The target, a DUF1579 domain-containing protein: MSDDTNTPAQQPQPAPNPALKSLDRLVGTWKVSGPEIDGQITFEWMEGDFFLVQHFDLDHSGHKIKGIEIIGFERGWEQLEQAADHTSSQDITSHLFDNQGSTFTYTWEVDGDTLTIWGGSKGSPAFYKGTFSADGNTNTGAWQWPGGGYESTMTRVKSE

The starting 71-residue minibinder: GIYEKLRELKRAFERLLEEVKDESENIAKAVRESISEIENFDGSEEEARELYERLRATRLAIIMGRRGKFY

Here is the predicted structure of the unmutated complex.
């Protein structure tokens, strides 16, 4: 019984794309509030820091919205075929799974104090745009889509 | 072809209208405007492709916004 097949492949572990650091300011627990929205979300890094995980528990106009969202860079078959260019200009994307069986995708960008989240691809007519406060403990903005929208404020739950 | 895709997209908007007409006047208006754009379209094939992609994105945006998966 040769065990040469048990020799691990010599593949260095990739490091997370440094662009993901822009999401660090989201980590923690936030109360979500607005005229049509109420609830709580949490953000925490998965082990390895490749993916930020959001747990959400929200009520939008009487409809419960509960689930998870996983945010990071795609590293599927097509991305792995590309050479070691893991710092290419790919967008930060997410996959959402909720209590209604939805499997939505989004694109995320933090540019300075502005958080933008497009439903689907960058530039989508369904998007959130909001601004972090100077102390980073609130983000005030709105979701918009054709024919609708709502204001939303995230307020960090005190750590002390 | 592109014209068949536009007809299919119009039918998808018509189904969406039935869902939203008693839910939101503003969303229903946006859906009706999209249907009208397809019905009244009389441009080139390239303009048809541009219309299709824009209205496809519009329909998906309405669907996503109605599901309330935003913060």
């Amino acid at each position: 019984m040769s065990d040469d097949t048990n020799t691990p492949a010599q593949q260095p572990q990739p490091a997370p794309n440094p662009a993901l650091k822009s999401l660090d300011r989201l980590v923690g627990t936030w109360k979500v509030s607005g005229p049509e929205i109420d609830g709580q979300i949490t953000f925490e890094w998965m082990e390895g820091d490749f993916f930020l995980v959001q747990h959400f528990d929200l009520d939008h106009s009487g409809h419960k919205i509960k689930g998870i969202e996983i945010i990071g860079f795609e590293r599927g078959w097509e991305q792995l075929e590309q050479a070691a260019d893991h710092t290419s200009s790919q967008d930060i994307t997410s996959h959402l799974f909720d209590n209604q069986g939805s499997t939505f995708t989004y694109t995320w960008e933090v540019d300075g104090d502005t958080l933008t989240i497009w439903g689907g691809s960058k530039g989508s007519p369904a998007f959130y745009k909001g601004t972090f406060s100077a102390d980073g403990n609130t983000n005030t903005g709105a979701w918009q889509w054709p024919g609708g929208g709502y204001e939303s404020t995230m307020t960090r739950v005190k750590s002390e | 072809g592109i014209y068949e895709k536009l007809r299919e997209l119009k039918r998808a908007f018509e189904r969406l209208l039935e869902e939203v007409k008693d839910e939101s006047e503003n969303i229903a208006k946006a859906v009706r405007e999209s249907i009208s754009e397809i019905e009244n379209f009389d441009g080139s094939e390239e303009e048809a492709r541009e219309l299709y992609e824009r209205l496809r994105a519009t329909r998906l945006a309405i669907i996503m916004g109605r599901r309330g998966k935003f913060y």

The site consisted of β-strands rich in aromatic and aliphatic side chains, plus loops carrying Pro125, Pro146 and Gly147. The binder laid its second and third helices against those loops and extended its C-terminal tail across the strands, ending in Tyr71. All structures and binding outcomes here were predicted and scored by computer, not measured.

## Design 1

Ala61→Asp with Tyr71→His gave a far poorer predicted binder. In helix 3, Ala61 had rested against the target's Pro125, Ala126 and Pro146, while Tyr71 had combined hydrophobic packing with hydrogen bonds to the target's Gln54 and Glu69. No reliable pose emerged, but burying a carboxylate among nonpolar residues was a plausible cost.

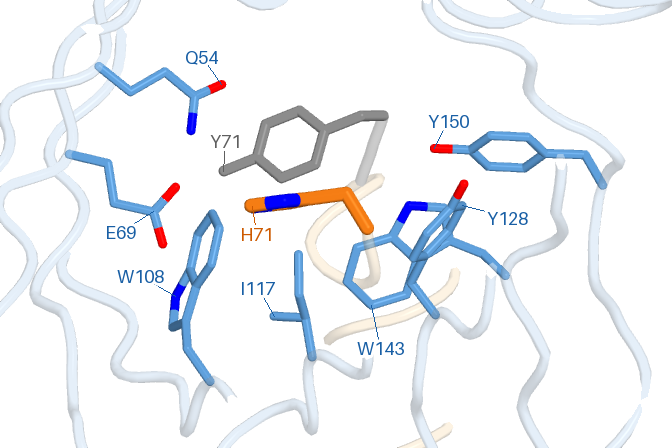
Tyr71→His overlaid on the earlier pose, with the old side chain gray, the new one orange and target residues, including Gln54, Glu69 and Trp108, blue. These views use one predicted model apiece and draw its polar contacts as dashes; the text counts only contacts that most of the models share.

## Design 2

Ile62→Leu with Tyr71→Lys was far inferior by the score and could not be placed with confidence. Ile62, in helix 3, had touched the target's Pro146. Leucine's different branching may have fitted poorly there, or lysine may have been a poor substitute for the ring against the target's Trp108 and Ile117.

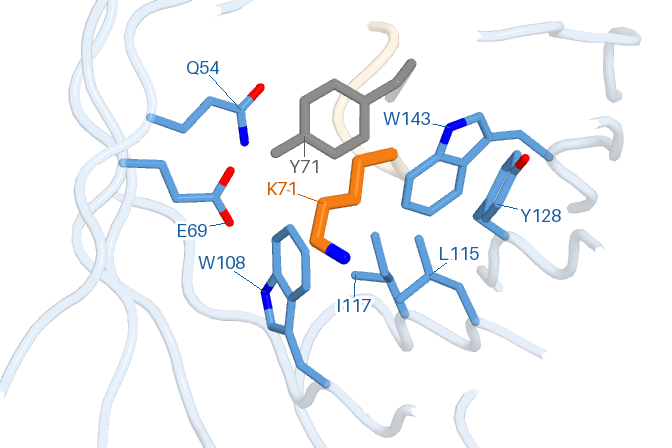
Tyr71→Lys overlaid on the earlier pose, near target Gln54, Trp108 and Ile117.

## Design 3

Ala30→Phe with Ala57→Asp made a poorer predicted binder. These alanines, in helices 2 and 3, had met the target's Pro146 and Pro125, respectively. The new pose was uncertain, so crowding by phenylalanine and the cost of desolvating aspartate remained conjectures.

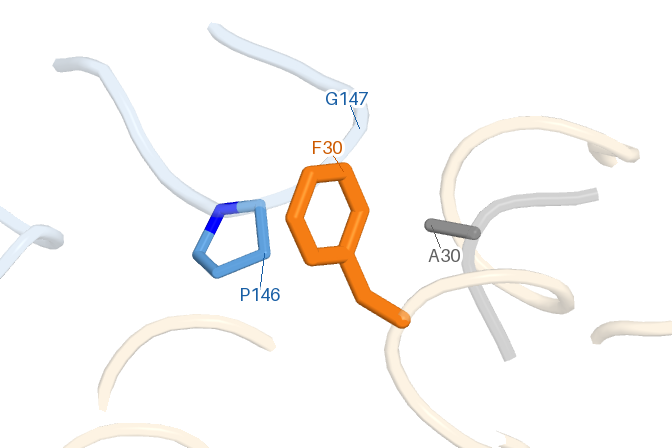
Ala30→Phe beside target Pro146 and Gly147.

## Design 4

Ala61→Val with Met64→Leu scored about level with the baseline. The binder shifted, and Val61 exchanged the target's Pro146 for Trp145. Leu64 found no steady partner, whereas methionine had reached the target's Phe104, Tyr106 and Gly119. New tail contacts, including a hydrogen bond from Tyr71 to the target's Asp98, may have compensated.

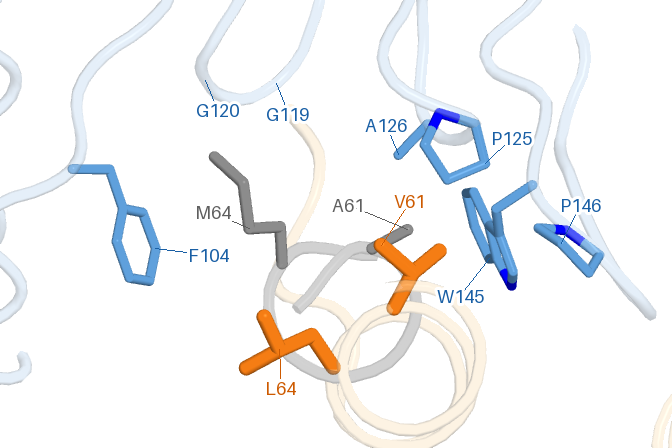
Ala61→Val and Met64→Leu with target Phe104, Pro125, Trp145 and Pro146.

## Design 5

Ala57→Leu with Tyr71→His left predicted binding essentially unchanged. Leu57 stayed against the target's Pro125, while His71 gave up tyrosine's hydrogen bonds and packed only against the target's Leu58. The contacts did not explain this tolerance, but it cast suspicion on Asp61 in design 1.

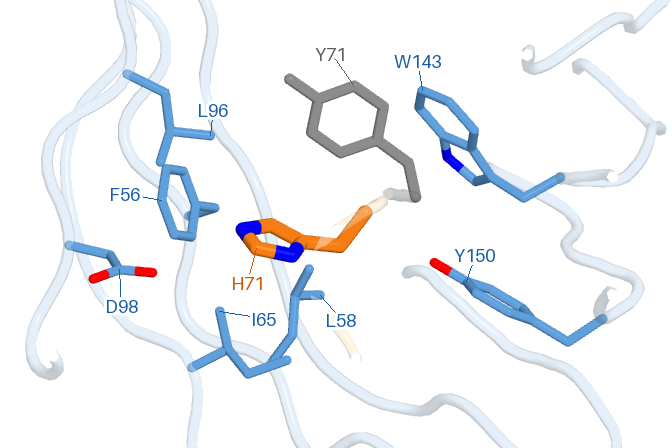
Tyr71→His near target Phe56, Leu58 and Trp143.

## Design 6

Ile62→Leu with Gly68→Ala was inferior by the score, with no dependable pose. Gly68, at the base of the tail, had only grazed the target's His60, Ile65 and Tyr150. Alanine might have restricted the backbone, though Leu62, which replaced a contact with the target's Pro146, had now appeared in two setbacks.

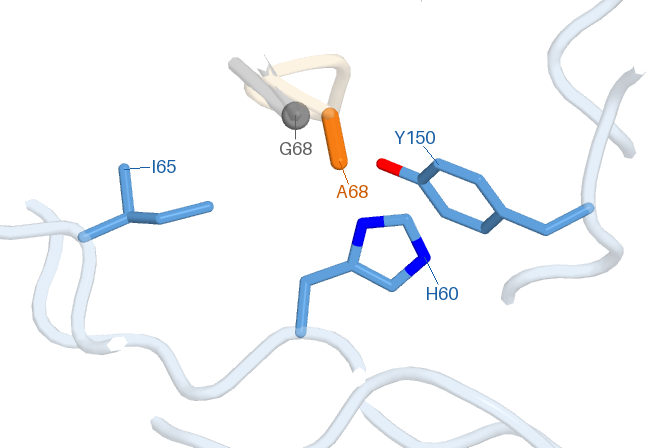
Gly68→Ala beside target His60, Ile65 and Tyr150.

## Design 7

Ala57→Met with Phe70→Asn produced a poorer predicted binder. Met57 merely brushed the target's Gly119 and Pro125. Asn70 preserved the backbone hydrogen bond to the target's Tyr150 but lost phenylalanine's packing against Tyr106, suggesting that this tail position needed nonpolar bulk as well.

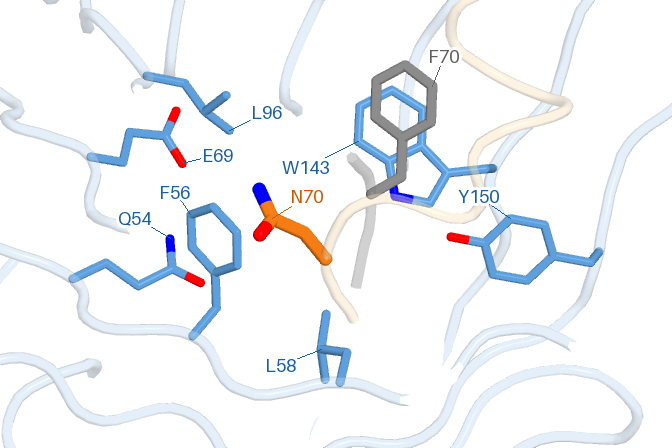
Phe70→Asn with target Phe56, Trp143 and Tyr150.

## Design 8

With Arg67→Lys and Tyr71→Arg, the score hardly moved. Lys67, at the end of helix 3, lost arginine's hydrogen bond to the target's Ser102 and its contact with Phe104. Arg71 still hydrogen-bonded to the target's Gln54 and lay against Leu58, so its long, polar-tipped side chain perhaps covered part of tyrosine's role.

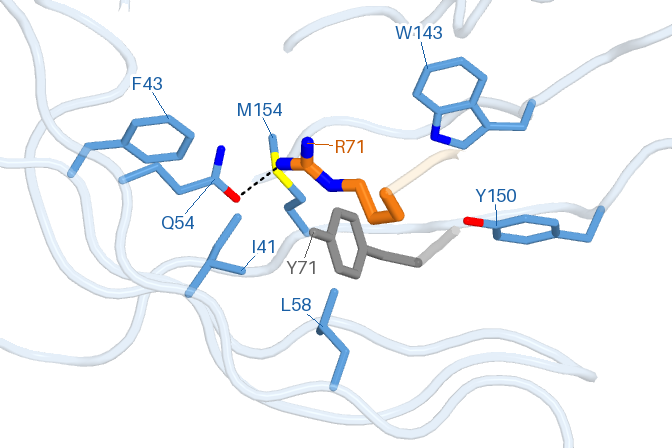
Tyr71→Arg near target Gln54 and Leu58, with the old binder superposed on the new pose.

## Design 9

Gly68→Ala with Lys69→Ile was comparable to the baseline by the score. Ala68 met the target's His60. Ile69 kept lysine's contact with the target's Leu96, adding Phe104 and a backbone hydrogen bond to Tyr106. Binder Phe70, however, lost its bond to the target's Tyr150, possibly cancelling the gains. Tolerance of Ala68 here pointed toward Leu62 as the trouble in design 6.

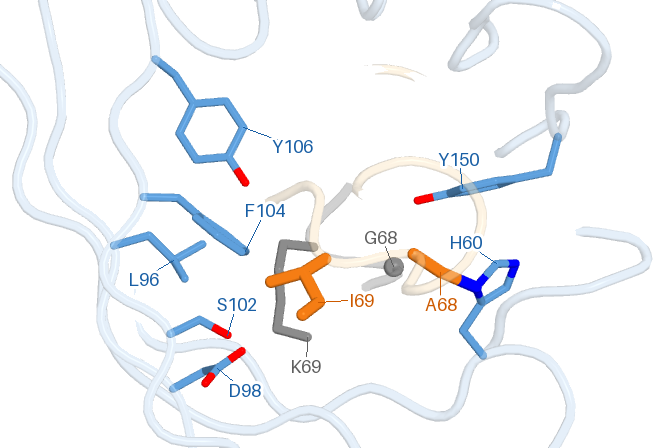
Gly68→Ala and Lys69→Ile with target His60, Leu96, Phe104 and Tyr106.

## Design 10

Ile62→Leu with Arg67→Gly yielded a much poorer predicted binder, without a trustworthy pose. Glycine removed the side chain that had engaged the target's Ser102 and Phe104. It may also have frayed the end of helix 3, compounding any misfit of Leu62.

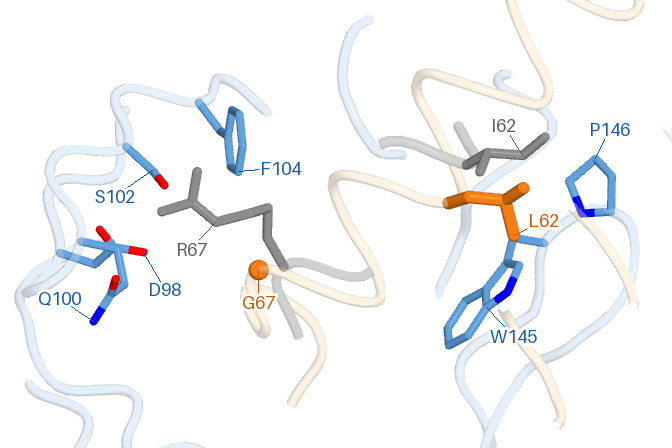
Arg67→Gly and Ile62→Leu with target Ser102, Phe104 and Pro146.

## Design 11

Ala30→Met with Phe70→Tyr proved inferior by the score. Both changes enlarged side chains already in contact, Ala30 with the target's Pro146 and Phe70 with its Tyr106. Either might have crowded the interface, but the placement was too uncertain to tell.

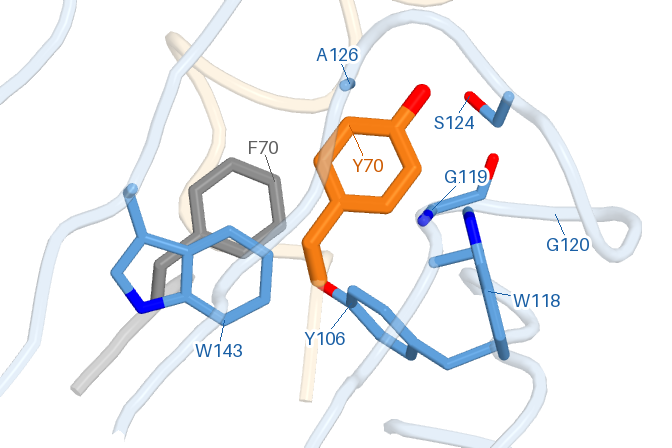
Phe70→Tyr overlaid on the earlier pose, near target Tyr106, Ala126 and Trp143.

## Design 12

Ala57→Ser with Lys69→Phe was far superior by the score and became the baseline. Ser57 stayed on the target's Pro125, while residue 69 moved from the target's Leu96 to Phe104, pairing two aromatic rings. As the pose shifted, Phe70 gained the target's Ala126, and Tyr71 gained its Ile65 and a hydrogen bond to Asp98, although helix 3 lost some contacts. A better-seated tail was a plausible explanation, but neither change was tested alone.

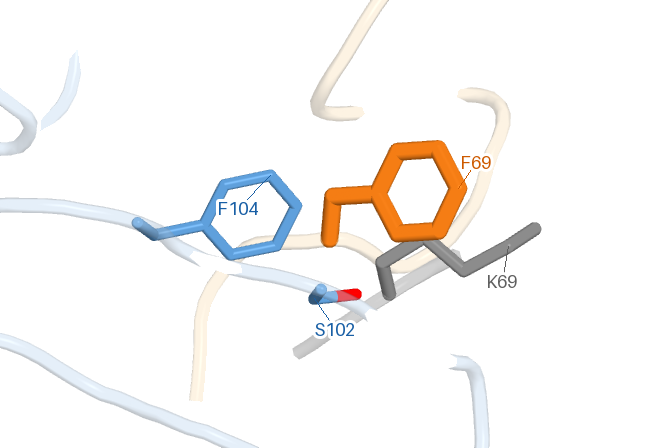
Lys69→Phe beside target Ser102 and Phe104, with the old binder superposed on the new pose.

## Design 13

Adding Ala30→Val and Phe70→Met gave a better predicted binder, and both were carried forward. Val30 retained the contact with the target's Pro146, but the tail rearranged. Phe70 had lain against the target's Ala126, Trp143 and Trp145, whereas Met70 reached among Phe56, Glu69, Leu96, Tyr106, Trp108, Ile117 and Trp143. Binder Phe69 left the target's Phe104 and took over the backbone hydrogen bond to Tyr150. Methionine's flexibility may have let both residues find hydrophobic surroundings.

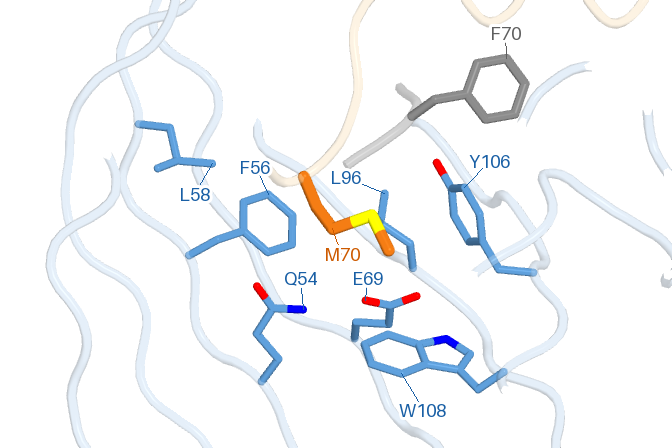
Phe70→Met among target Phe56, Leu96, Tyr106 and Trp108, with the old binder superposed on the new pose.

## Design 14

Phe69→Val with Tyr71→Trp was inferior to this new baseline by the score. Phe69 had contacted the target's Tyr106, Trp143, Trp145 and Tyr150, and valine kept only Tyr106. Trp71 reached further than tyrosine, adding the target's Phe43, Trp108 and Leu115, but that apparently failed to repay the lost aromatic packing.

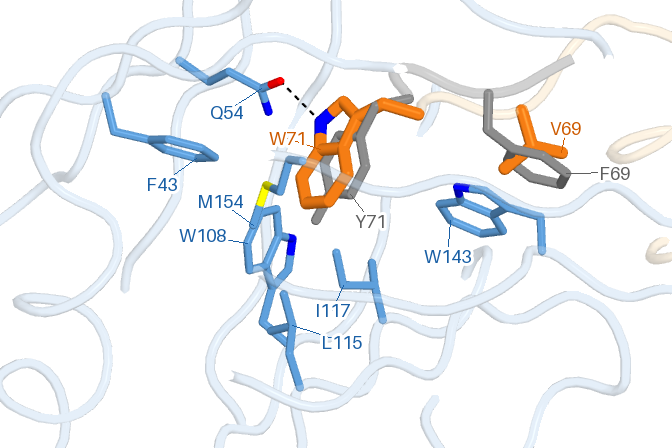
Tyr71→Trp and Phe69→Val with target Phe43, Trp108, Leu115 and Trp143.

## Design 15

Phe69→Val with Tyr71→Arg made a far poorer predicted binder. Val69 left the aromatic cluster for the target's Leu96. Arg71 touched only the target's Tyr128 and Trp143, abandoning tyrosine's contacts with Val32, Ile41, Ile117 and Met154. Since design 14 shared Val69, arginine suited this position less well than tryptophan, probably because the surroundings were largely nonpolar.

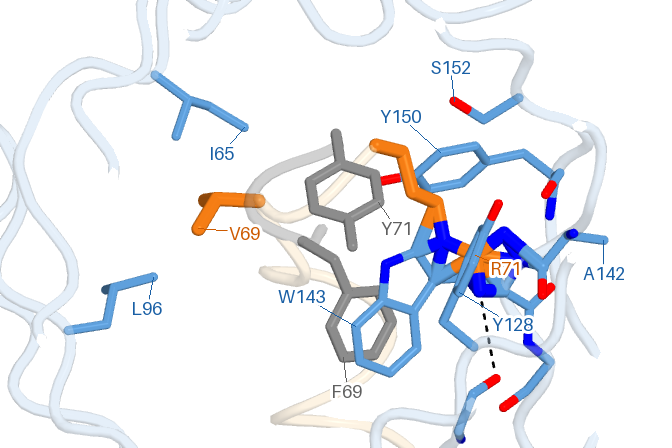
Tyr71→Arg and Phe69→Val with target Leu96, Tyr128 and Trp143.

## Design 16

Val30→Ser with Tyr71→Val was greatly inferior by the score. Ser30 still met the target's Pro146, but of tyrosine's partners Val71 retained only Met154, and the backbone hydrogen bond to the target's Ser152 disappeared. Valine was probably too short to fill the space, though serine may have contributed.

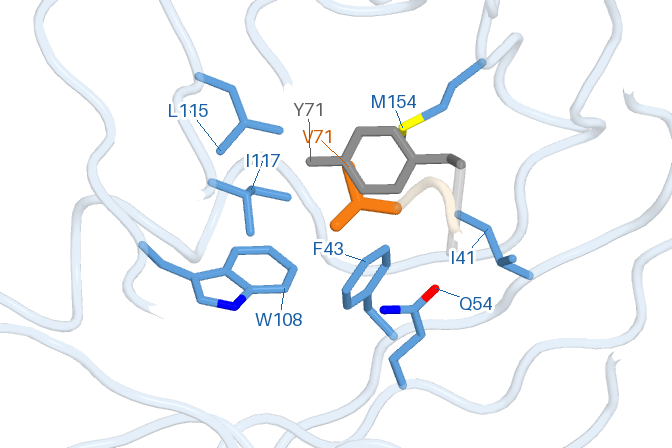
Tyr71→Val near target Ile41, Ile117 and Met154, with the old binder superposed on the new pose.

## What the predictions favored

The best was design 13, a far better predicted binder than the start, with a confidently modelled interface. It carried Ala30→Val, Ala57→Ser, Lys69→Phe and Phe70→Met.

Its sequence: GIYEKLRELKRAFERLLEEVKDESENIAKVVRESISEIENFDGSEEEARELYERLRSTRLAIIMGRRGFMY

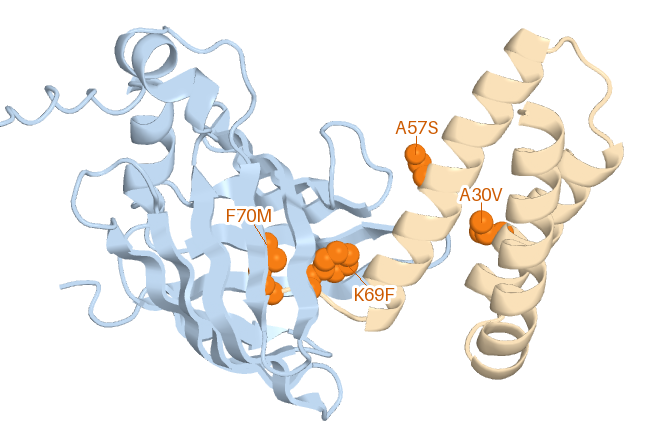
The final complex, with the target pale blue, the binder pale orange and the changed side chains as orange spheres.

The predictions favored three large, mostly hydrophobic residues at the binder's C-terminus: an aromatic ring at 69 against the target's Trp143, Trp145 and Tyr150, a flexible nonpolar chain at 70 among its Phe56, Leu96 and Trp108, and tyrosine at 71 against its Ile41, Ile117 and Met154. Backbone hydrogen bonds to the target's Tyr150 and Ser152 accompanied this packing. On the helices, they favored compact side chains at binder positions 30, 57 and 61, and isoleucine at 62, all facing the target's prolines.

Because changes came in pairs, the warnings were inferences. The predictions argued against aspartate at 57 or 61, large residues at 30, leucine at 62, and asparagine or tyrosine at 70. Position 71 could accept histidine or arginine in the starting tail, but once the tail had repacked, designs with arginine or valine there, or valine at 69, were all poorer predicted binders.